Side-chain changes in a nanobody modelled against a DUF7344 protein

The target was a DUF7344 domain-containing protein from the archaeal family Natrialbaceae, possibly just one domain of it. The site was a largely helical surface mixing hydrophobic side chains with histidines, arginines and a tyrosine. All structures and outcomes described here were computed, and none was measured.

Target sequence: MDHNDCNSDGSATEAECYFTNLEGSLSTDAILELLTHPYRRAILQYLIDASDETATIDGVTTHLVDRESRQSDDRSDRDRLEIAIIHIHLPMLSEKGIVEYDVRSREIRYRRHEGLEALLGCLRALDST

Starting nanobody sequence: QVQLQESGGGLVQAGGSLRLSCAASGGSISTYFMAWFRQAPGKAREFAAGILSNGSFIDYEDSVKGRFTISRDNAKNTMYLQMNSLKPEDTAVYYCAALDEDYLHKYRDEDAYLYWGKGTQVTVSS

Backbone model:
Amino acid sequence: MDHNDCNSDGSATEAECYFTNLEGSLSTDAILELLTHPYRRAILQYLIDASDETATIDGVTTHLVDRESRQSDDRSDRDRLEIAIIHIHLPMLSEKGIVEYDVRSREIRYRRHEGLEALLGCLRALDST
Amino acid sequence: QVQLQESGGGLVQAGGSLRLSCAASGGSISTYFMAWFRQAPGKAREFAAGILSNGSFIDYEDSVKGRFTISRDNAKNTMYLQMNSLKPEDTAVYYCAALDEDYLHKYRDEDAYLYWGKGTQVTVSS
Repeated sequence: MDHNDCNSDGSATEAECYFTNLEGSLSTDAILELLTHPYRRAILQYLIDASDETATIDGVTTHLVDRESRQSDDRSDRDRLEIAIIHIHLPMLSEKGIVEYDVRSREIRYRRHEGLEALLGCLRALDST
Repeated sequence: QVQLQESGGGLVQAGGSLRLSCAASGGSISTYFMAWFRQAPGKAREFAAGILSNGSFIDYEDSVKGRFTISRDNAKNTMYLQMNSLKPEDTAVYYCAALDEDYLHKYRDEDAYLYWGKGTQVTVSS
């Protein structure tokens, strides 16, 4: 059951749309696993904010480098951060169907998921001091 | 709780070869980034080689590149370091270490590693 959304004809009440959106194609445990790592949360927010839901690996890496400079004393160099993005974080997101990526073209495409985005919003509020 | 034990160290003449092994017990290494660090007398401990859990990413310190080969056998719960064309500068205690891959971006930072072996001495004579 991949998509059958609750407002196909636009007559559904707002409550029905909320319940349907919360059940998306991913299990709660899968969503939580993806959102446990701050780098995956930052990658997702960057992709969500992109106008066409696409980005480059270079753009994502730059975003995380800038975030690290402002939010922690970790001295990750860019090359090592890119290695973690390519070998750990993008594969985890792709395995759950949240992104598609191609290391040769260095393109990333976000597959929108409303339940994931709702939980990410809540976790961002917790991350702010 | 993973416990790591190195073996295969010893005395070898310059130009010779050694193969180090790192056997793990008490837990599997199959999900860890595994690395060799080395500490020469009077020097800081330094990254020498590392390998991702699935083998798809490998890195070497510049001075050993082309001479050392890291490998792993997850079924045997073991990591290896084949050291060829050894030089006196390679004389050191060699340590195996395991890193949680959530922290892969810190793979060159010894402080990020969770588990360490006790080390094995490699001595390369002129």

Numbering ran sequentially along each chain, without an antibody scheme. The nanobody approached the site with two loops, CDR2 and CDR3. Every mutation was in the nanobody, and each mutant was built on and compared with the running best, initially the starting design.

The first mutant carried p.Glu101Met in CDR3, where the glutamate had rested against target Ile88. Predicted engagement faded sharply, and the model could not place the nanobody reliably. Methionine would ordinarily suit an isoleucine neighbor, so that contact did not explain the loss.

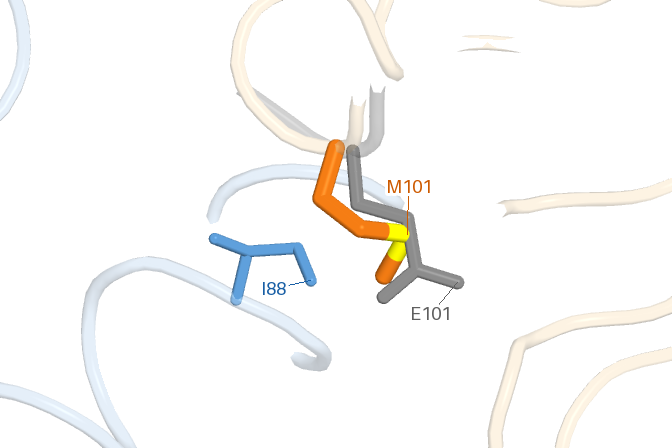
Close-up of p.Glu101Met laid onto the earlier pose beside target Ile88, with the old side chain gray, the new one orange and target residues blue. Throughout, dashed lines are the polar contacts of just the one model drawn; the description keeps to bonds found in a majority of the models.

The next mutant combined p.Phe57Lys and p.Arg108Asn. Phe57, in CDR2, had lain against target Ile83 and His87, while Arg108, in CDR3, had touched the like-charged target Arg80. The modelled grip loosened greatly, leaving no dependable arrangement. Losing the aromatic ring may have outweighed any relief of repulsion, though the two effects could not be separated.

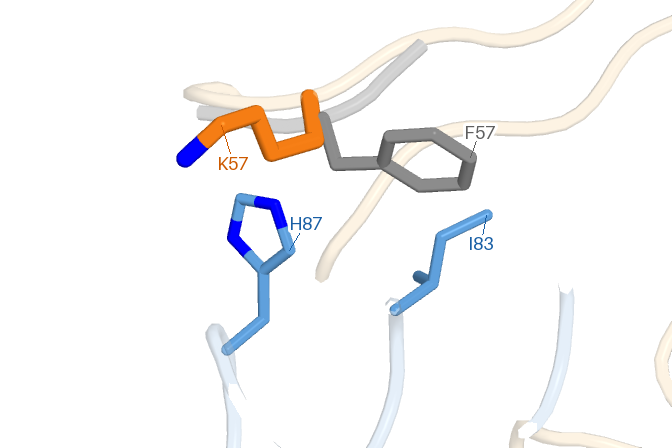
The p.Phe57Lys mutation laid onto the earlier pose, with target Ile83 and His87.

The mutation p.Glu101Asp shortened the acid beside target Ile88 by one carbon. The prediction was a severe impairment, with the nanobody's position uncertain. Since the charge was preserved, the loop may have been sensitive to small changes in geometry.

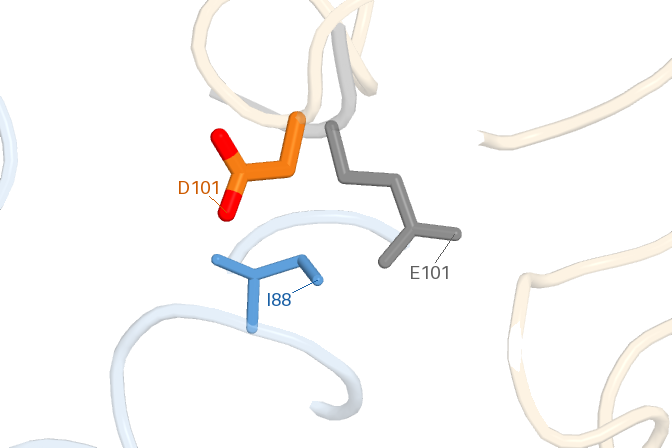
The p.Glu101Asp mutation laid onto the earlier pose, with target Ile88.

Another mutant paired p.Phe57Ile with p.Asp102Asn. Phe57 had covered target Ile83 and His87, and Asp102, in CDR3, had touched target His37 and made a backbone hydrogen bond with it. This mutant was predicted to bind far less strongly, and no trustworthy complex emerged. A backbone bond could in principle survive substitution, so the missing ring or missing charge seemed likelier causes.

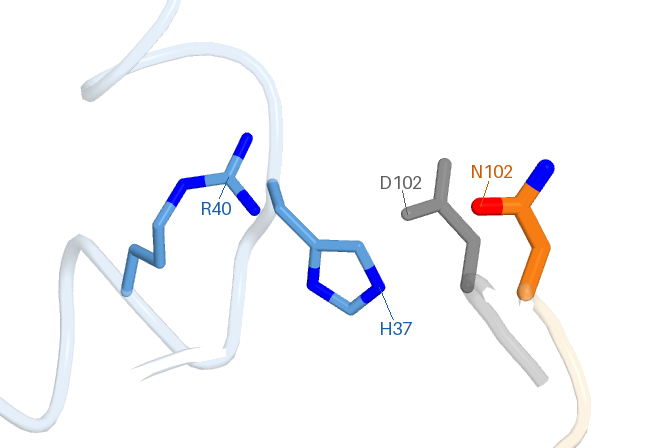
The p.Asp102Asn mutation with target His37 and Arg40.

With p.Leu52Pro, the change fell on a CDR2 leucine that had leaned on target His87. Computed engagement dropped steeply, and the placement became unreliable. Proline restricts the backbone and lacks an amide hydrogen, so it may have distorted the loop as well as shortening the side chain.

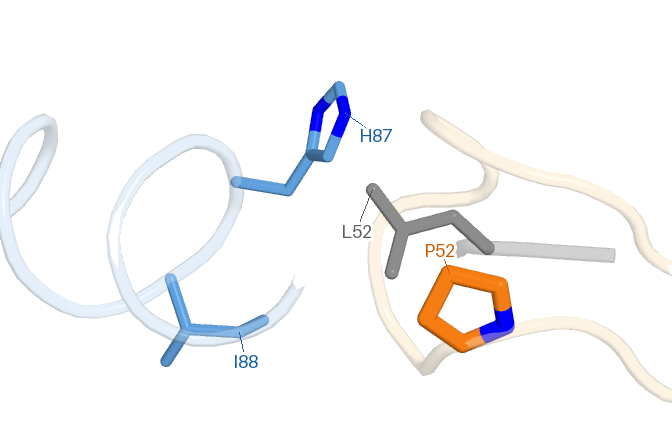
The p.Leu52Pro mutation with target His87 and Ile88.

The mutation p.Phe57Tyr added a hydroxyl to the ring lying on target Ile83 and His87. The predicted grip became much looser, with no settled binding mode. An aromatic ring alone was evidently insufficient, perhaps because the hydroxyl lacked room or a polar partner.

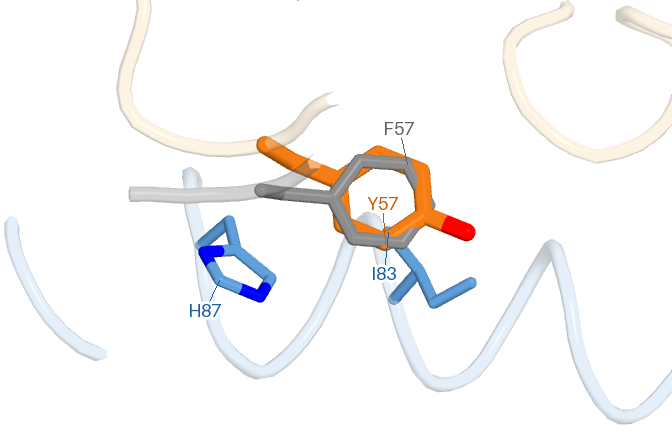
The p.Phe57Tyr mutation with target Ile83 and His87.

Two CDR3 mutations followed, p.Asp102Leu and p.His105Thr. Asp102 had met target His37, while His105 had hydrogen-bonded to target Tyr39 and nestled against it and Leu81. The model indicated a major impairment and offered no credible complex. Leucine removed a charge and threonine probably lacked histidine's reach, so either could have been responsible.

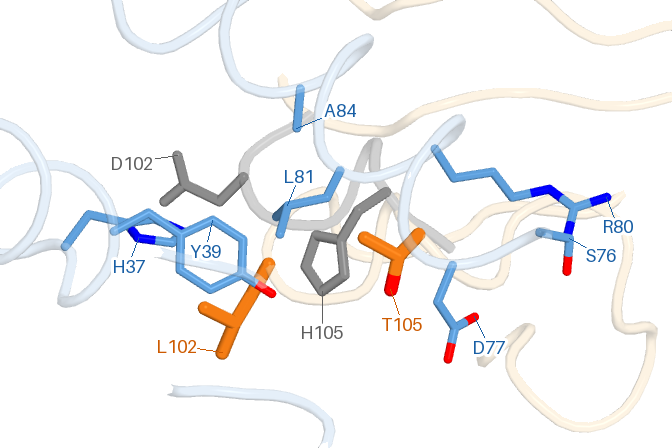
The p.His105Thr and p.Asp102Leu mutations with target residues including His37, Tyr39 and Leu81.

On its own, p.His105Leu replaced the histidine bonded to target Tyr39 and touching Leu81. The mutant was expected to bind much less strongly, and its position was unresolved. Leucine offered similar bulk but no side-chain hydrogen bond, suggesting that the polar ring mattered.

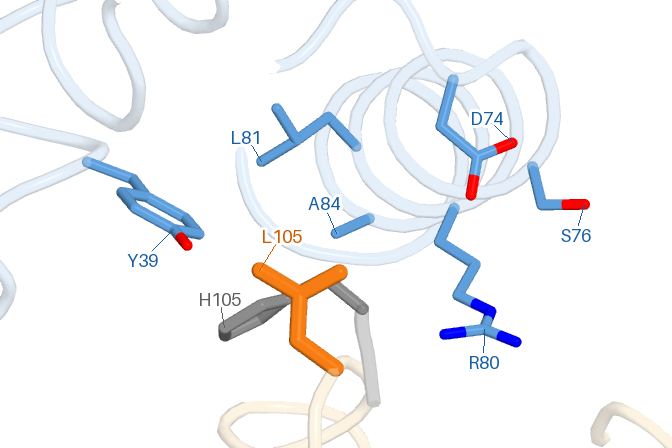
The p.His105Leu mutation with target residues including Tyr39, Leu81 and Ala84.

The mutation p.Leu104Val altered the CDR3 leucine seated on target Ile83, Ala84 and Ile88. Modelled engagement fell heavily, and no convincing fit was found. Valine was still hydrophobic but probably too short to span that patch.

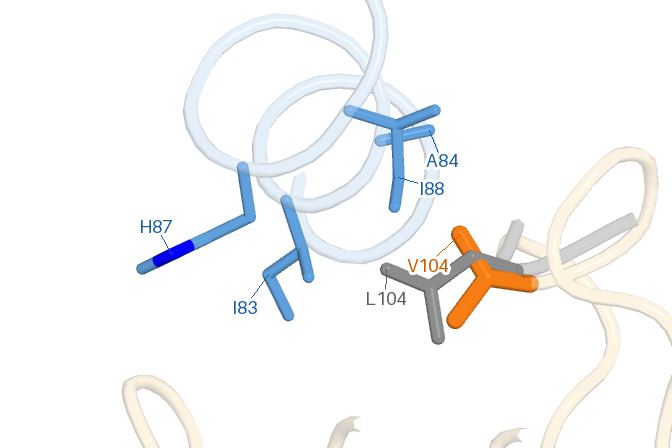
The p.Leu104Val mutation with target Ile83, Ala84, His87 and Ile88.

The next mutant joined p.Glu101Asp to p.Tyr103Glu. Glu101 had touched target Ile88, whereas Tyr103, also in CDR3, had no persistent partner on the target. The predicted grip tightened, and this mutant became the running best, carrying both mutations forward. Asp101 still touched Ile88, and Glu103 made no lasting contact. Elsewhere, nanobody Leu52 gained contact with Ile88, and the close approach of like charges between nanobody Arg108 and target Arg80 disappeared.

Because p.Glu101Asp alone had fared badly, Glu103 made the difference in that background, although it was never tested without Asp101. It may have acted indirectly, through loop shape or overall charge.

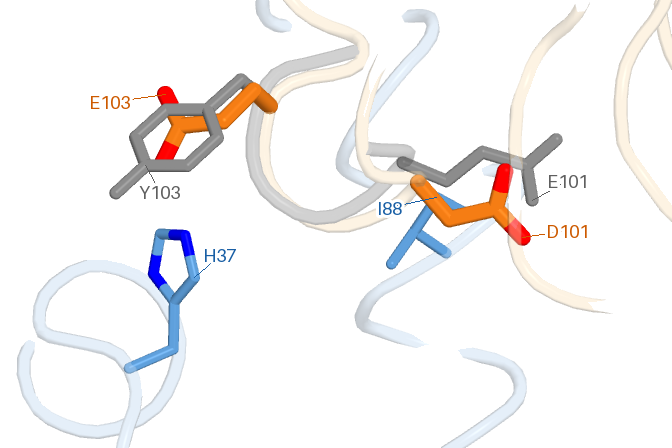
The p.Glu101Asp and p.Tyr103Glu mutations with target His37 and Ile88.

Then came p.Glu103Ile with p.Arg108Phe. Glu103 had no regular target contact, and Arg108 had lain against target Arg80. The computed result was an impairment, and the running best was retained. Phe108 still touched Arg80, and Ile103 found no partner, so the contacts did not explain the decline. Losing an indirect benefit of Glu103 was one possibility.

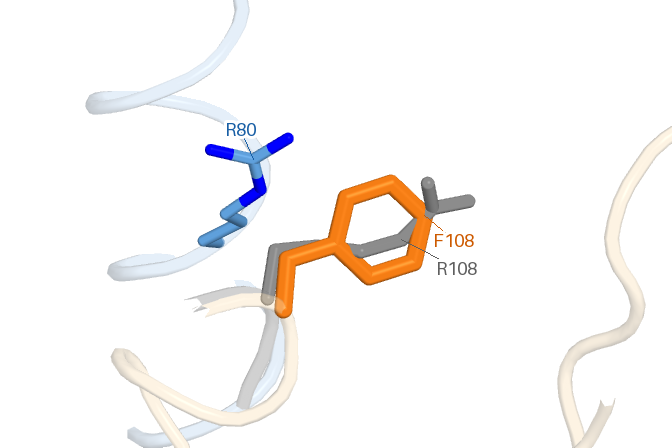
The p.Arg108Phe mutation with target Arg80.

The mutation p.Asp102Glu lengthened an acid that, in the running best, touched target His37, shared a backbone hydrogen bond with it and formed a salt bridge with target Arg40. This mutant was predicted to bind more strongly and became the running best, now holding Asp101, Glu102 and Glu103. Glu102 kept the same interactions. Its extra carbon may have let the carboxylate meet Arg40 with less strain.

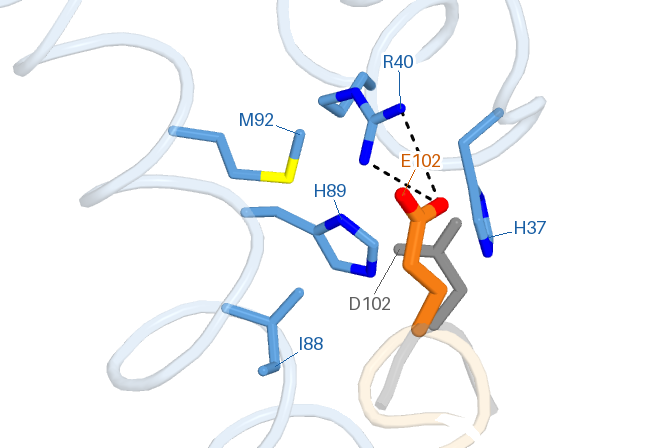
The p.Asp102Glu mutation with target His37, Arg40, Ile88, His89 and Met92.

Another CDR3 pair was p.His105Asp and p.Asp109Leu. His105 had bonded to target Tyr39 and touched Leu81, while Asp109 had no sustained target contact. Predicted engagement faded drastically, leaving the complex poorly defined. A short, charged residue beside Leu81 was a plausible cause, consistent with the earlier His105 replacements, though Leu109 could have contributed.

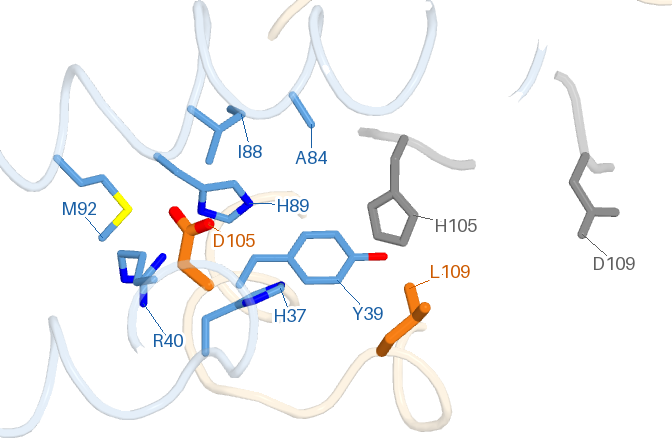
The p.His105Asp and p.Asp109Leu mutations laid onto the earlier pose, with target residues including His37, Tyr39 and Arg40.

The mutations p.Thr31Asn in CDR1 and p.Asn54Thr in CDR2 replaced residues that had made no consistent contact with the target. The modelled grip stayed about as it was, and neither was carried forward. The new residues also lacked partners, which probably explained why the swaps mattered little.

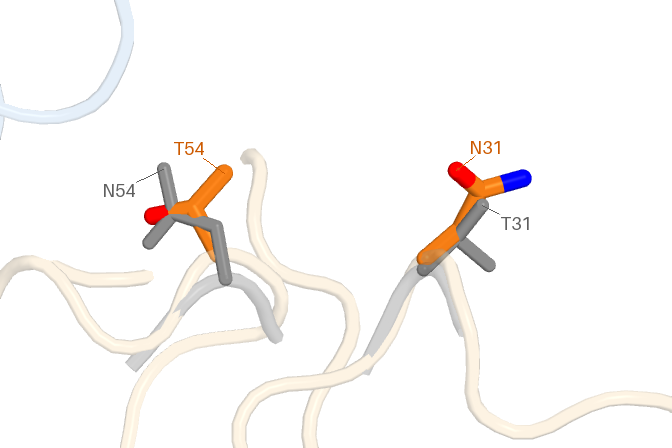
The p.Thr31Asn and p.Asn54Thr mutations, with no target residue near enough to draw.

The next mutant combined p.Leu52Ile and p.Leu104Ala. Leu52 had touched target His87 and Ile88, and Leu104 had covered target Ile83, Ala84 and Ile88. The prediction was a large impairment. Ile52 kept both neighbors, but Ala104 lost Ile83 and only grazed Ala84 and Ile88. Together with the valine result, this pointed to lost hydrophobic bulk at position 104, without excluding a cost from Ile52.

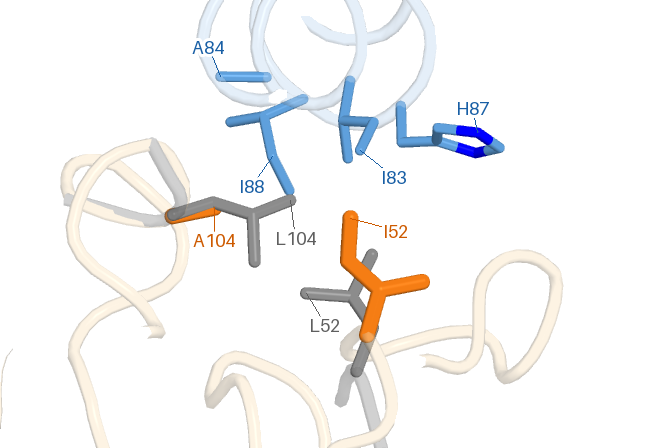
The p.Leu104Ala and p.Leu52Ile mutations with target Ile83, Ala84, His87 and Ile88.

The mutation p.Thr31Asn was also tried alone, at the CDR1 position lacking a target partner. The mutant was expected to bind about as strongly and was not kept. Asn31 likewise stayed clear of the target, suggesting that this position contributed little.

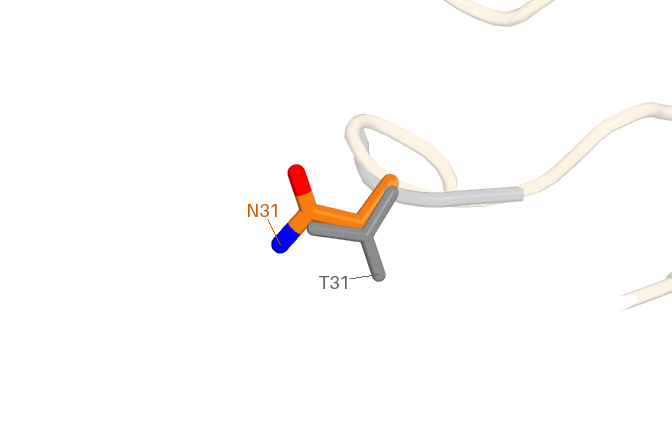
The p.Thr31Asn mutation, with no target residue near enough to draw.

In CDR2, p.Ser56Asn was paired with p.Phe57Asn. Ser56 had hydrogen-bonded to target His87, and Phe57 had rested on His87 and Ile83. Computed engagement weakened greatly, and the nanobody could not be positioned with confidence. Asparagine may have misaligned the bond at position 56 or covered too little hydrophobic surface at position 57.

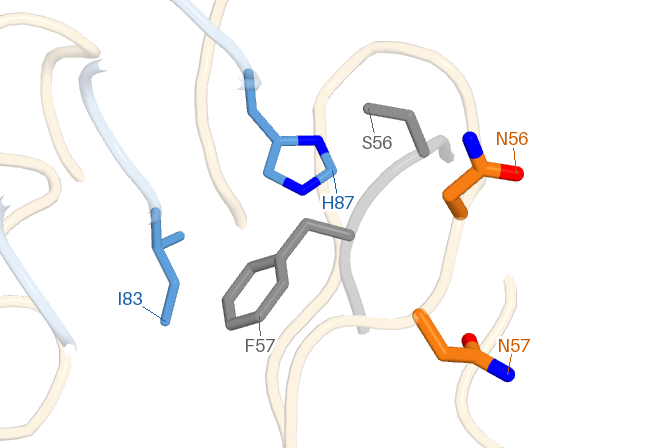
The p.Ser56Asn and p.Phe57Asn mutations laid onto the earlier pose, with target Ile83 and His87.

The best design overall carried p.Glu101Asp, p.Asp102Glu and p.Tyr103Glu. It was predicted to bind far better than the starting nanobody, with a confidently modelled interface.

Final sequence: QVQLQESGGGLVQAGGSLRLSCAASGGSISTYFMAWFRQAPGKAREFAAGILSNGSFIDYEDSVKGRFTISRDNAKNTMYLQMNSLKPEDTAVYYCAALDDEELHKYRDEDAYLYWGKGTQVTVSS

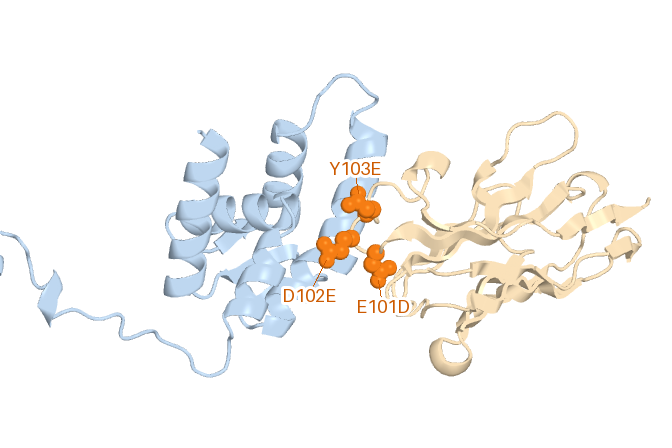
The whole final complex, with the target pale blue, the nanobody pale orange and side chains differing from the start as orange spheres.

For this target, the predictions favored close hydrophobic cover of the helix bearing Ile83, Ala84, His87 and Ile88, supplied by nanobody Leu52, Phe57 and Leu104. Around that patch they favored polar partners: nanobody His105 for target Tyr39, Ser56 for target His87, and Glu102 for target His37 and Arg40. Nanobody Asp101 beside target Ile88 was favored only in company with Glu103. Nanobody Arg108 remained against target Arg80, although its value was never isolated.

The predictions argued against shortening Leu104, putting proline at position 52 or methionine at 101, and replacing Phe57 or His105, even with residues of similar size. Mutants lacking the acid at position 102 also fared badly, though each carried a second mutation. The favored binder kept its hydrophobic core contacts intact and presented three consecutive acids in CDR3.